A binder for this site on a type III secretion protein from Pectobacteriaceae faces a mixed chemical problem. Leucines and a phenylalanine lie among arginines, a histidine and an aspartate, across helix and neighbouring strand, so covering the greasy surface also means accommodating polar groups that prefer water.

Target sequence: MSESAEVFDNQHDFLSALETTPTAYWPVQPAVTLWFTAVSAQQAALILILAPARYYPGMLRQMLHRRFLDADALSACSLSLDERQNLRLRRALPTLTDSAAAIDELWHLADLPRC

The starting minibinder, 86 residues long: SLLKKMAKYLREEFGPDATVEVLEKSDAIYIETDKVDVSLSINKKTGEVYIIGIKEGEYPALEFKFPASSWELFVKNTKAILKFAN

Predicted starting complex, target first:
Amino acid sequence: MSESAEVFDNQHDFLSALETTPTAYWPVQPAVTLWFTAVSAQQAALILILAPARYYPGMLRQMLHRRFLDADALSACSLSLDERQNLRLRRALPTLTDSAAAIDELWHLADLPRC
Amino acid sequence: SLLKKMAKYLREEFGPDATVEVLEKSDAIYIETDKVDVSLSINKKTGEVYIIGIKEGEYPALEFKFPASSWELFVKNTKAILKFAN
Repeated sequence: MSESAEVFDNQHDFLSALETTPTAYWPVQPAVTLWFTAVSAQQAALILILAPARYYPGMLRQMLHRRFLDADALSACSLSLDERQNLRLRRALPTLTDSAAAIDELWHLADLPRC
Repeated sequence: SLLKKMAKYLREEFGPDATVEVLEKSDAIYIETDKVDVSLSINKKTGEVYIIGIKEGEYPALEFKFPASSWELFVKNTKAILKFAN
């Protein structure tokens, strides 16, 4: 990842930057970070990263089952683990106009409170 | 439907002790076993299948994305998840 990624502290500024930067980083709260990356205009994505400090028993199973039950709304989201054991919730952004809805989907999948 | 065909195959492969749930409206399948949980969905817009298996008590997952038109990849990736589960 680029070492020069811009860091944001709120959703509004984070979303405003996506049209002009290939990477953006929003440390939402301890152990929870939202990352934007655009390898190309066609390969942009939001990635919600949950570090191990956030984990609790059954969390991953609950996420997977929540995705299944709401698959119409959440089918654009995928789950993986990285080499540091972070849980990565990835939502592709075929257009940047989807970005606010994509954040809502990621928060729903992760069961994070909306404000 | 393709989802029903996939569900039938998955029931056969994971065996009688697996619970297989299908949501036709959402093009989604969920499989619950004592060793692994598996989720499959088909993105209606792109025609892409997403499948992921997770083990309770461990945080590695095995996931694949492949075109719904490829039954061969569906079978191959299902077998990989079964191997991962064991």

All structures here are models, and every outcome is computed from them rather than measured. Each round makes its replacements in the best design so far, initially this starting binder, which has no reliable placement on the target.

## Round 1: positions 21 and 52

With E to A at position 21 and I to L at position 52, the variant scores below the start. The first removes a charge from strand 1, and the second shifts a side-chain branch on strand 4. Neither design docks convincingly, so contacts cannot explain the drop.

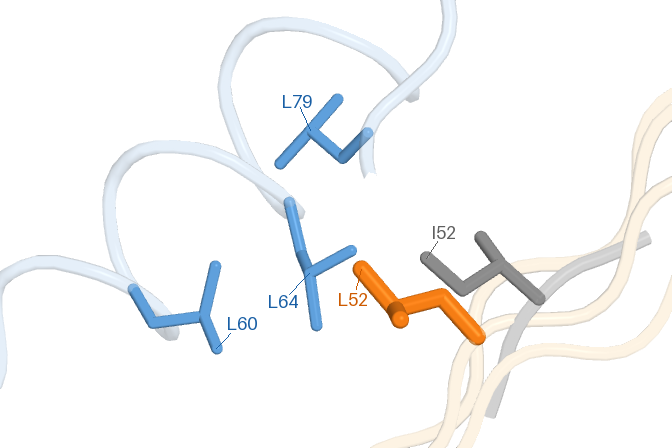
I to L at position 52, with the old side chain gray, the new one orange, and target L60, L64 and L79 blue. These views use one predicted model apiece and draw its polar contacts as dashes; the text counts only contacts that most of the models share.

## Round 2: positions 22 and 37

V to D at position 22 and D to W at position 37 leave predicted binding about the same. Strand 1 gains an acid while strand 3 trades one for a large aromatic ring. The placement remains uncertain, and the start is retained.

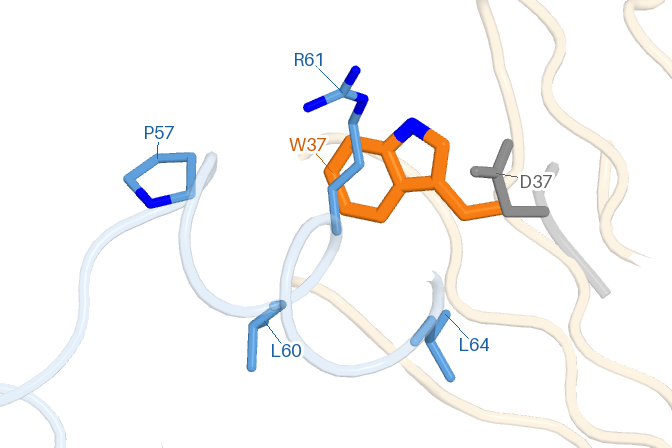
D to W at position 37, with target P57, L60, R61 and L64.

## Round 3: positions 23 and 37

Combining L to V at position 23 with D to H at position 37 is expected to reduce affinity. A hydrophobic side chain shortens on strand 1 and strand 3 loses a negative charge, but without a trustworthy pose the cause stays open.

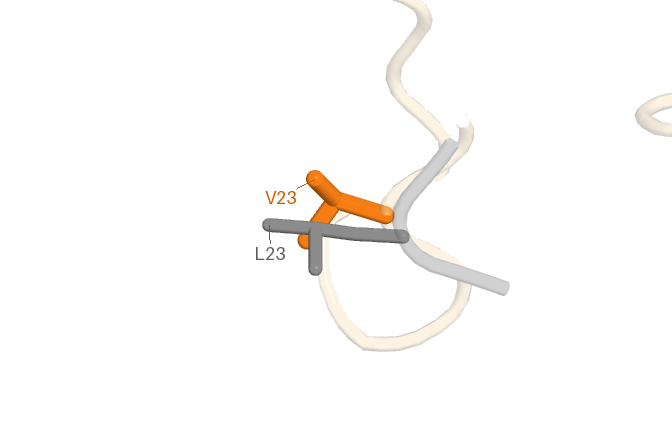
L to V at position 23, with the old binder laid onto the new pose and no target residue near enough to draw.

## Round 4: positions 30 and 37

After Y to V at position 30 and D to I at position 37, the modelled interaction gets weaker. Beta-branched residues generally suit strands, yet placing them on strands 2 and 3 yields no dependable docking. The start remains the best design so far.

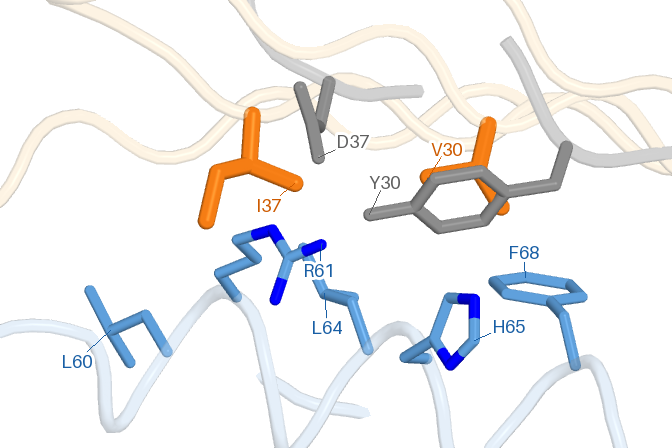
Y to V at position 30 and D to I at position 37, with target L60, R61, L64, H65 and F68.

## Round 5: position 60

With P to K at position 60, the binder is predicted to bind far more tightly, and the replacement is carried forward. It now takes a well-defined pose, although the lysine only grazes target L81. The likelier explanation is the backbone: proline lacks an amide hydrogen and restricts conformation, so removing it may let strand 5 settle into the sheet.

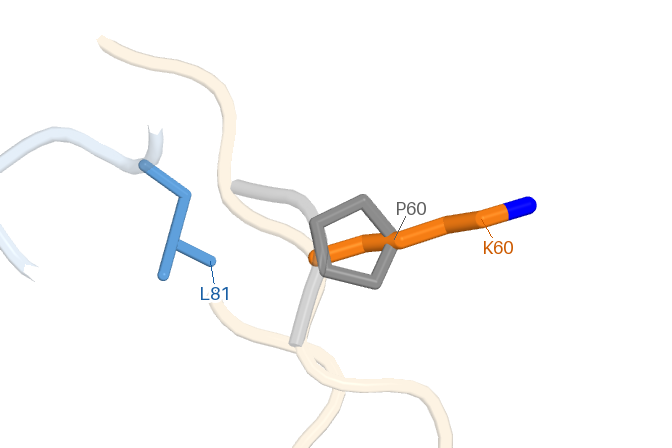
P to K at position 60, beside target L81.

## Round 6: positions 29 and 37

On changing I to R at position 29 and D to N at position 37, the modelled interface deteriorates sharply. Binder I29 only brushes target F68, whereas binder D37 forms a salt bridge with target R61. The variant loses its defined pose, perhaps through neutralising that acid, perhaps because arginine disturbs strand 2.

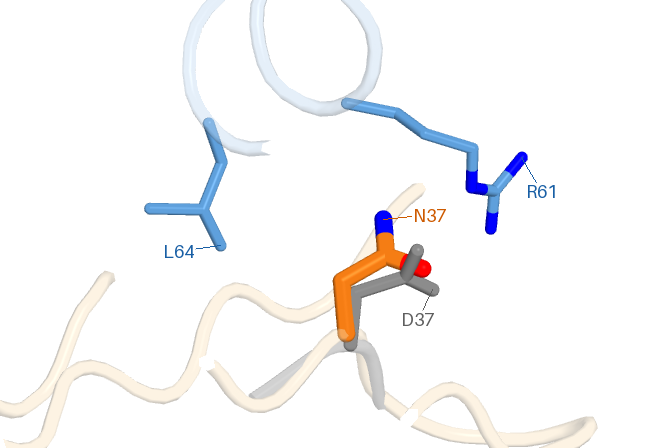
D to N at position 37, laid onto the earlier pose, with target R61 and L64.

## Round 7: positions 30 and 50

Y to E at position 30 with Y to A at position 50 scores far below the best design so far. Binder Y30 lies against target L64, H65 and F68, while binder Y50 rests on target R67 and S78 and hydrogen-bonds to the L79 backbone. With both rings gone, no reliable placement survives, and either loss could be responsible.

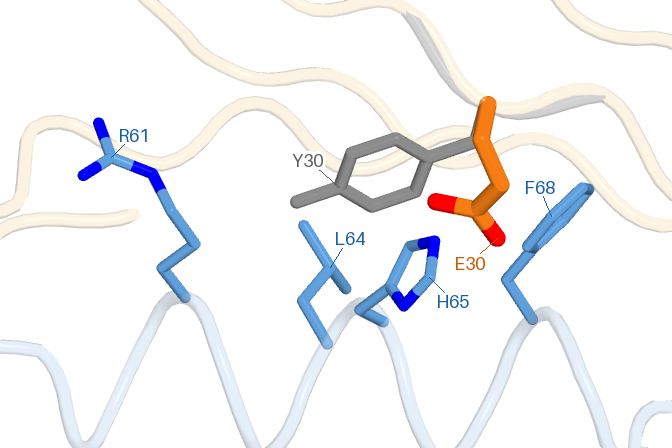
Y to E at position 30, laid onto the earlier pose, with target R61, L64, H65 and F68.

## Round 8: positions 30 and 65

Given Y to L at position 30 and K to Y at position 65, the binder is predicted to bind more weakly. Leucine still reaches target L64, H65 and F68, and binder position 65 only skims target S78 either way. Elsewhere, binder T33 gains a backbone hydrogen bond to target R61, but binder E21 loses its bond to target H65, and binder I52 and I54 lose some packing. Leucine may fill the patch less well than a ring, though it is not tested alone.

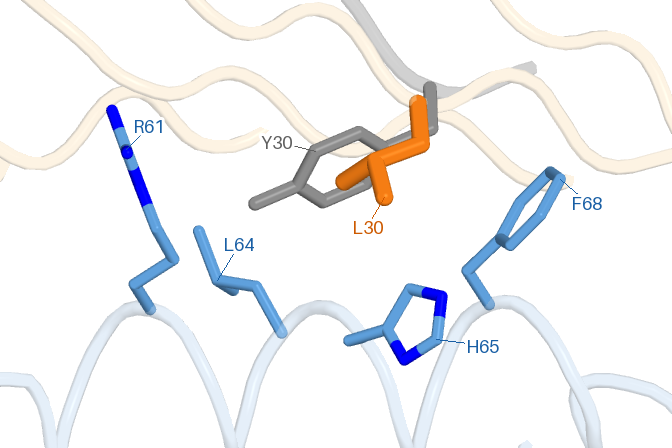
Y to L at position 30, with target R61, L64, H65 and F68.

## Round 9: positions 21 and 37

E to H at position 21 and D to M at position 37 make the modelled interaction much weaker. Histidine keeps contact with target F68 but loses the hydrogen bond to H65. Methionine lies along target L60, R61 and L64 without the aspartate's salt bridge. Binder E32 pairs with that arginine instead, while binder S39, I52 and I54 lose packing. The new contacts apparently cannot make up for the old.

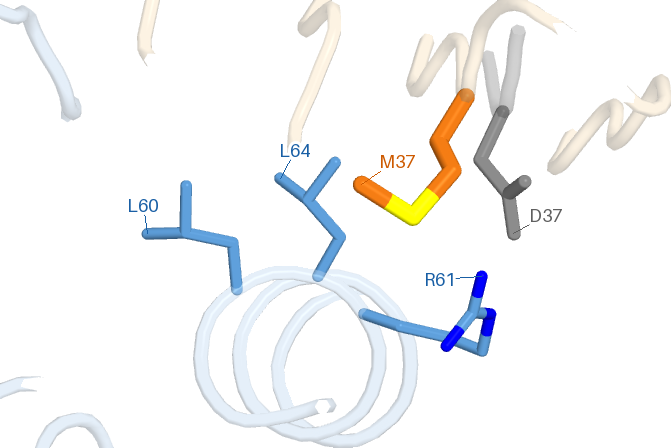
D to M at position 37, with target L60, R61 and L64.

## Round 10: position 30

Y to F at position 30 scores level with the best design so far and is not adopted. The ring still covers target L64, H65 and F68, suggesting that the hydroxyl is dispensable. Binder E32 and T33 gain polar contacts with target R61, while binder I52 and I54 give up some packing.

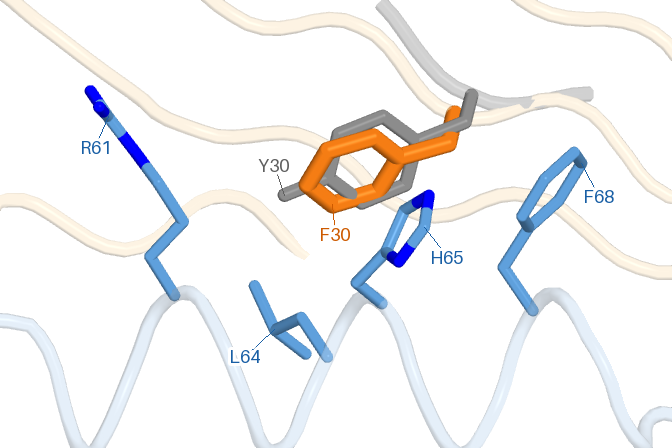
Y to F at position 30, with target R61, L64, H65 and F68.

## Round 11: position 54

I to W at position 54 is expected to reduce affinity greatly. The isoleucine, on strand 4, nestles against target L60, R61 and L64, whereas tryptophan meets L60, L64 and L81. Binder E56 loses its packing and backbone hydrogen bond with target L60, and binder S39 leaves target L64. The bulky ring probably pushes its neighbours off the helix.

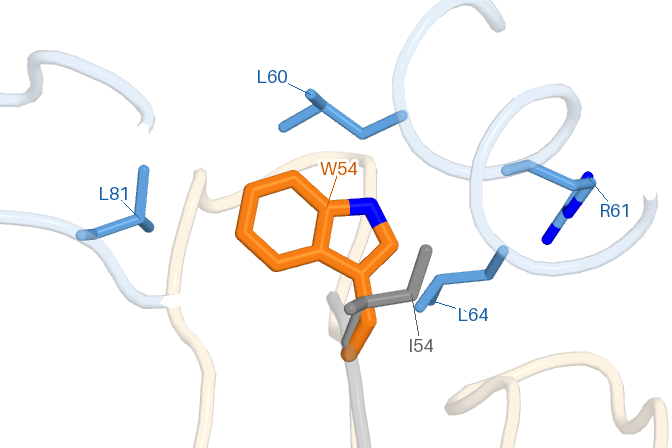
I to W at position 54, with target L60, R61, L64 and L81.

## Round 12: positions 28 and 30

With A to I at position 28 and Y to D at position 30, the modelled interface deteriorates severely. Both original residues meet target F68 from strand 2, and the variant has no credible pose. Isoleucine may crowd that ring, and, as in round 7, an acid at binder position 30 would face a largely nonpolar patch.

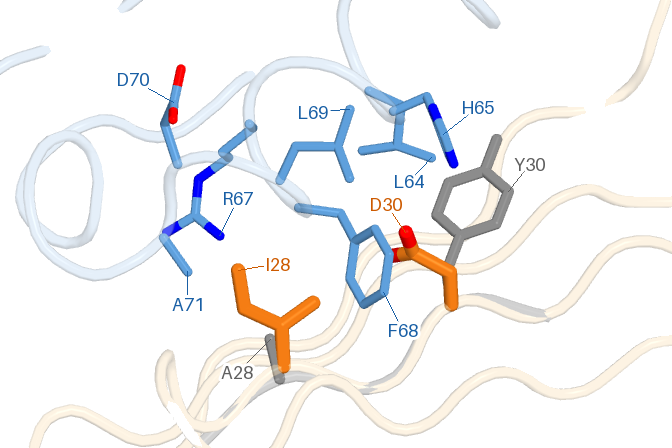
A to I at position 28 and Y to D at position 30, laid onto the earlier pose, with target residues including L64, H65 and F68.

## Round 13: position 41

S to D at position 41 leaves expected affinity essentially unchanged and is not kept. On strand 3, a hydrogen bond to target R67 becomes a salt bridge, but binder K44 loses its own bridge to target D72. The gain and loss may cancel.

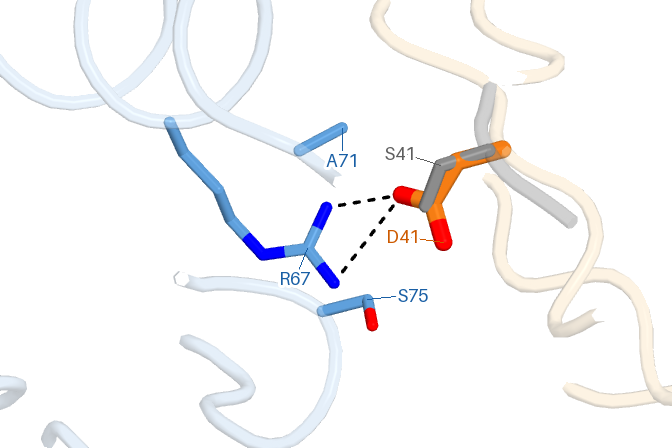
S to D at position 41, with target R67, A71 and S75.

## Round 14: position 50

After Y to L at position 50, the modelled interaction holds roughly steady, so tyrosine stays. Leucine keeps contact with target S78 but gives up R67 and the L79 backbone. Binder S39 and I52 now engage target R67, and binder S26 takes over from K44 at target D72, so neighbours seem to compensate.

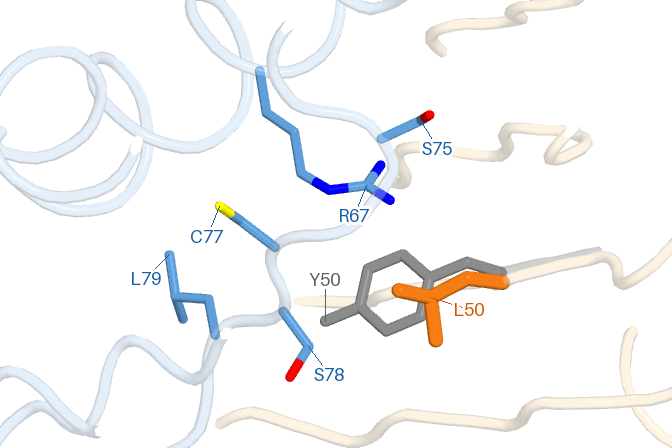
Y to L at position 50, with target residues including R67, S78 and L79.

## Round 15: positions 3 and 30

With L to I at position 3 and Y to F at position 30, the modelled interface improves, and both are carried forward. Position 3, in the binder's first helix, makes no lasting target contact with either residue, and phenylalanine keeps the tyrosine's partners. Binder S26 gains a hydrogen bond to target D72 and binder E32 a salt bridge to target R61, while binder I52 and I54 lose some packing. Since phenylalanine alone is neutral in round 10, the helix replacement seems to contribute indirectly, perhaps through the binder's internal packing.

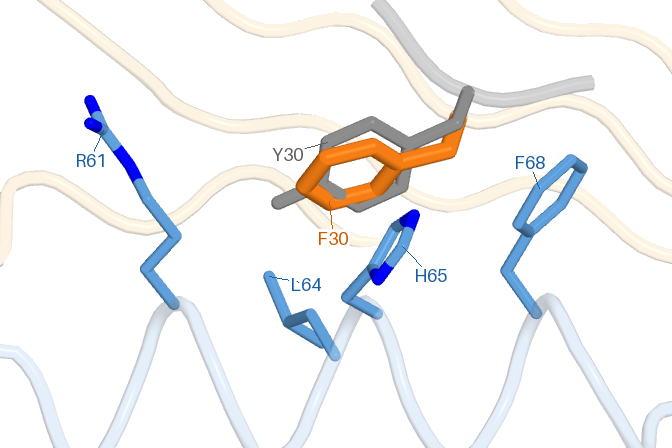
Y to F at position 30, with target R61, L64, H65 and F68.

## Round 16: position 54

The variant with I to E at position 54 is predicted to bind far more weakly. Glutamate touches the same target leucines, L60 and L64, presumably at the cost of burying a charge. Binder E56 also loses its hold on target Y55, and binder T33 its backbone bond to target R61.

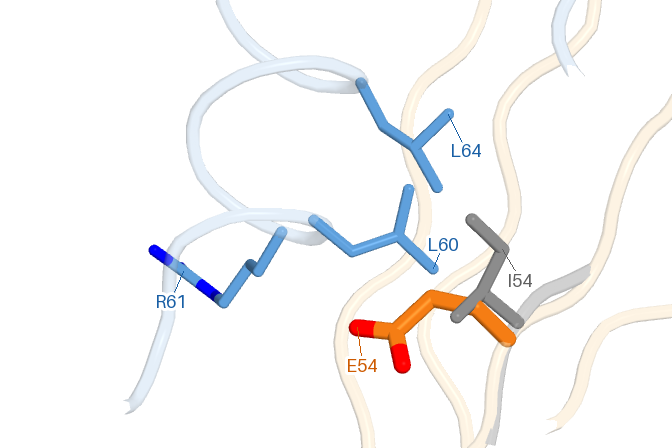
I to E at position 54, with target L60, R61 and L64.

## Round 17: positions 39 and 59

Together, S to L at position 39 and Y to K at position 59 score far below the best design so far. The binder's small S39 sits against target L64, while its Y59 spans target Y55, L60, L81 and Q85 and hydrogen-bonds to the Q85 backbone. The variant cannot be placed reliably, which could reflect crowding by leucine, loss of the ring, or both.

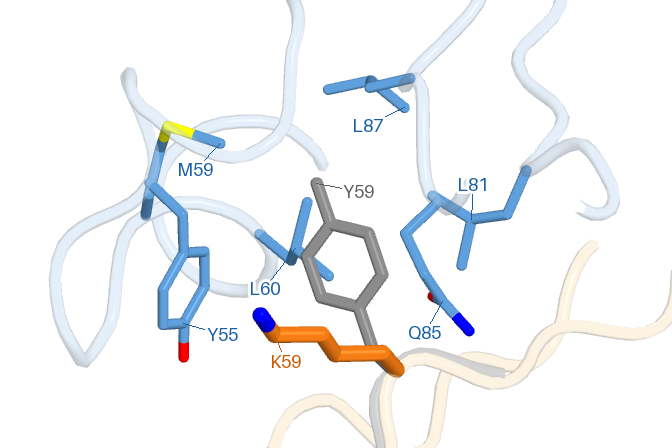
Y to K at position 59, laid onto the earlier pose, with target residues including Y55, L60, L81 and Q85.

## What this target wants

The overall best design comes from round 15 and scores far above the start, with a confidently modelled interface. It carries L to I at position 3, Y to F at position 30 and P to K at position 60.

Final sequence: SLIKKMAKYLREEFGPDATVEVLEKSDAIFIETDKVDVSLSINKKTGEVYIIGIKEGEYKALEFKFPASSWELFVKNTKAILKFAN

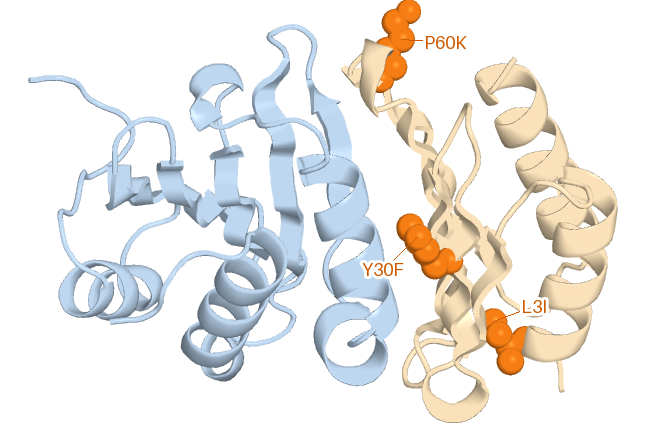
The whole final complex, with the target pale blue, the binder pale orange, and side chains that differ from the start as orange spheres.

The predictions favor a sheet with a nonpolar centre laid across the target helix. That means an aromatic ring at binder position 30 against target L64, H65 and F68, flanked by binder L23 and A28, and a medium-sized aliphatic residue at binder position 54 against target L60 and L64. A small residue at binder position 39 and tyrosine at 59 look worth keeping, although they are only changed together.

Around this centre, the favored models pair polar groups: binder D37 and E32 with target R61, binder E21 with target H65, and binder E56 with target Y55 and the backbone from G58 to R61. Binder position 41 accepts serine or aspartate, and position 50 tyrosine or leucine.

Within the binder, the predictions argue most directly against proline at position 60 and tryptophan or glutamate at 54. On the less certain evidence of paired replacements, they also disfavor placing an acid at position 30 or removing the acids at 21 and 37.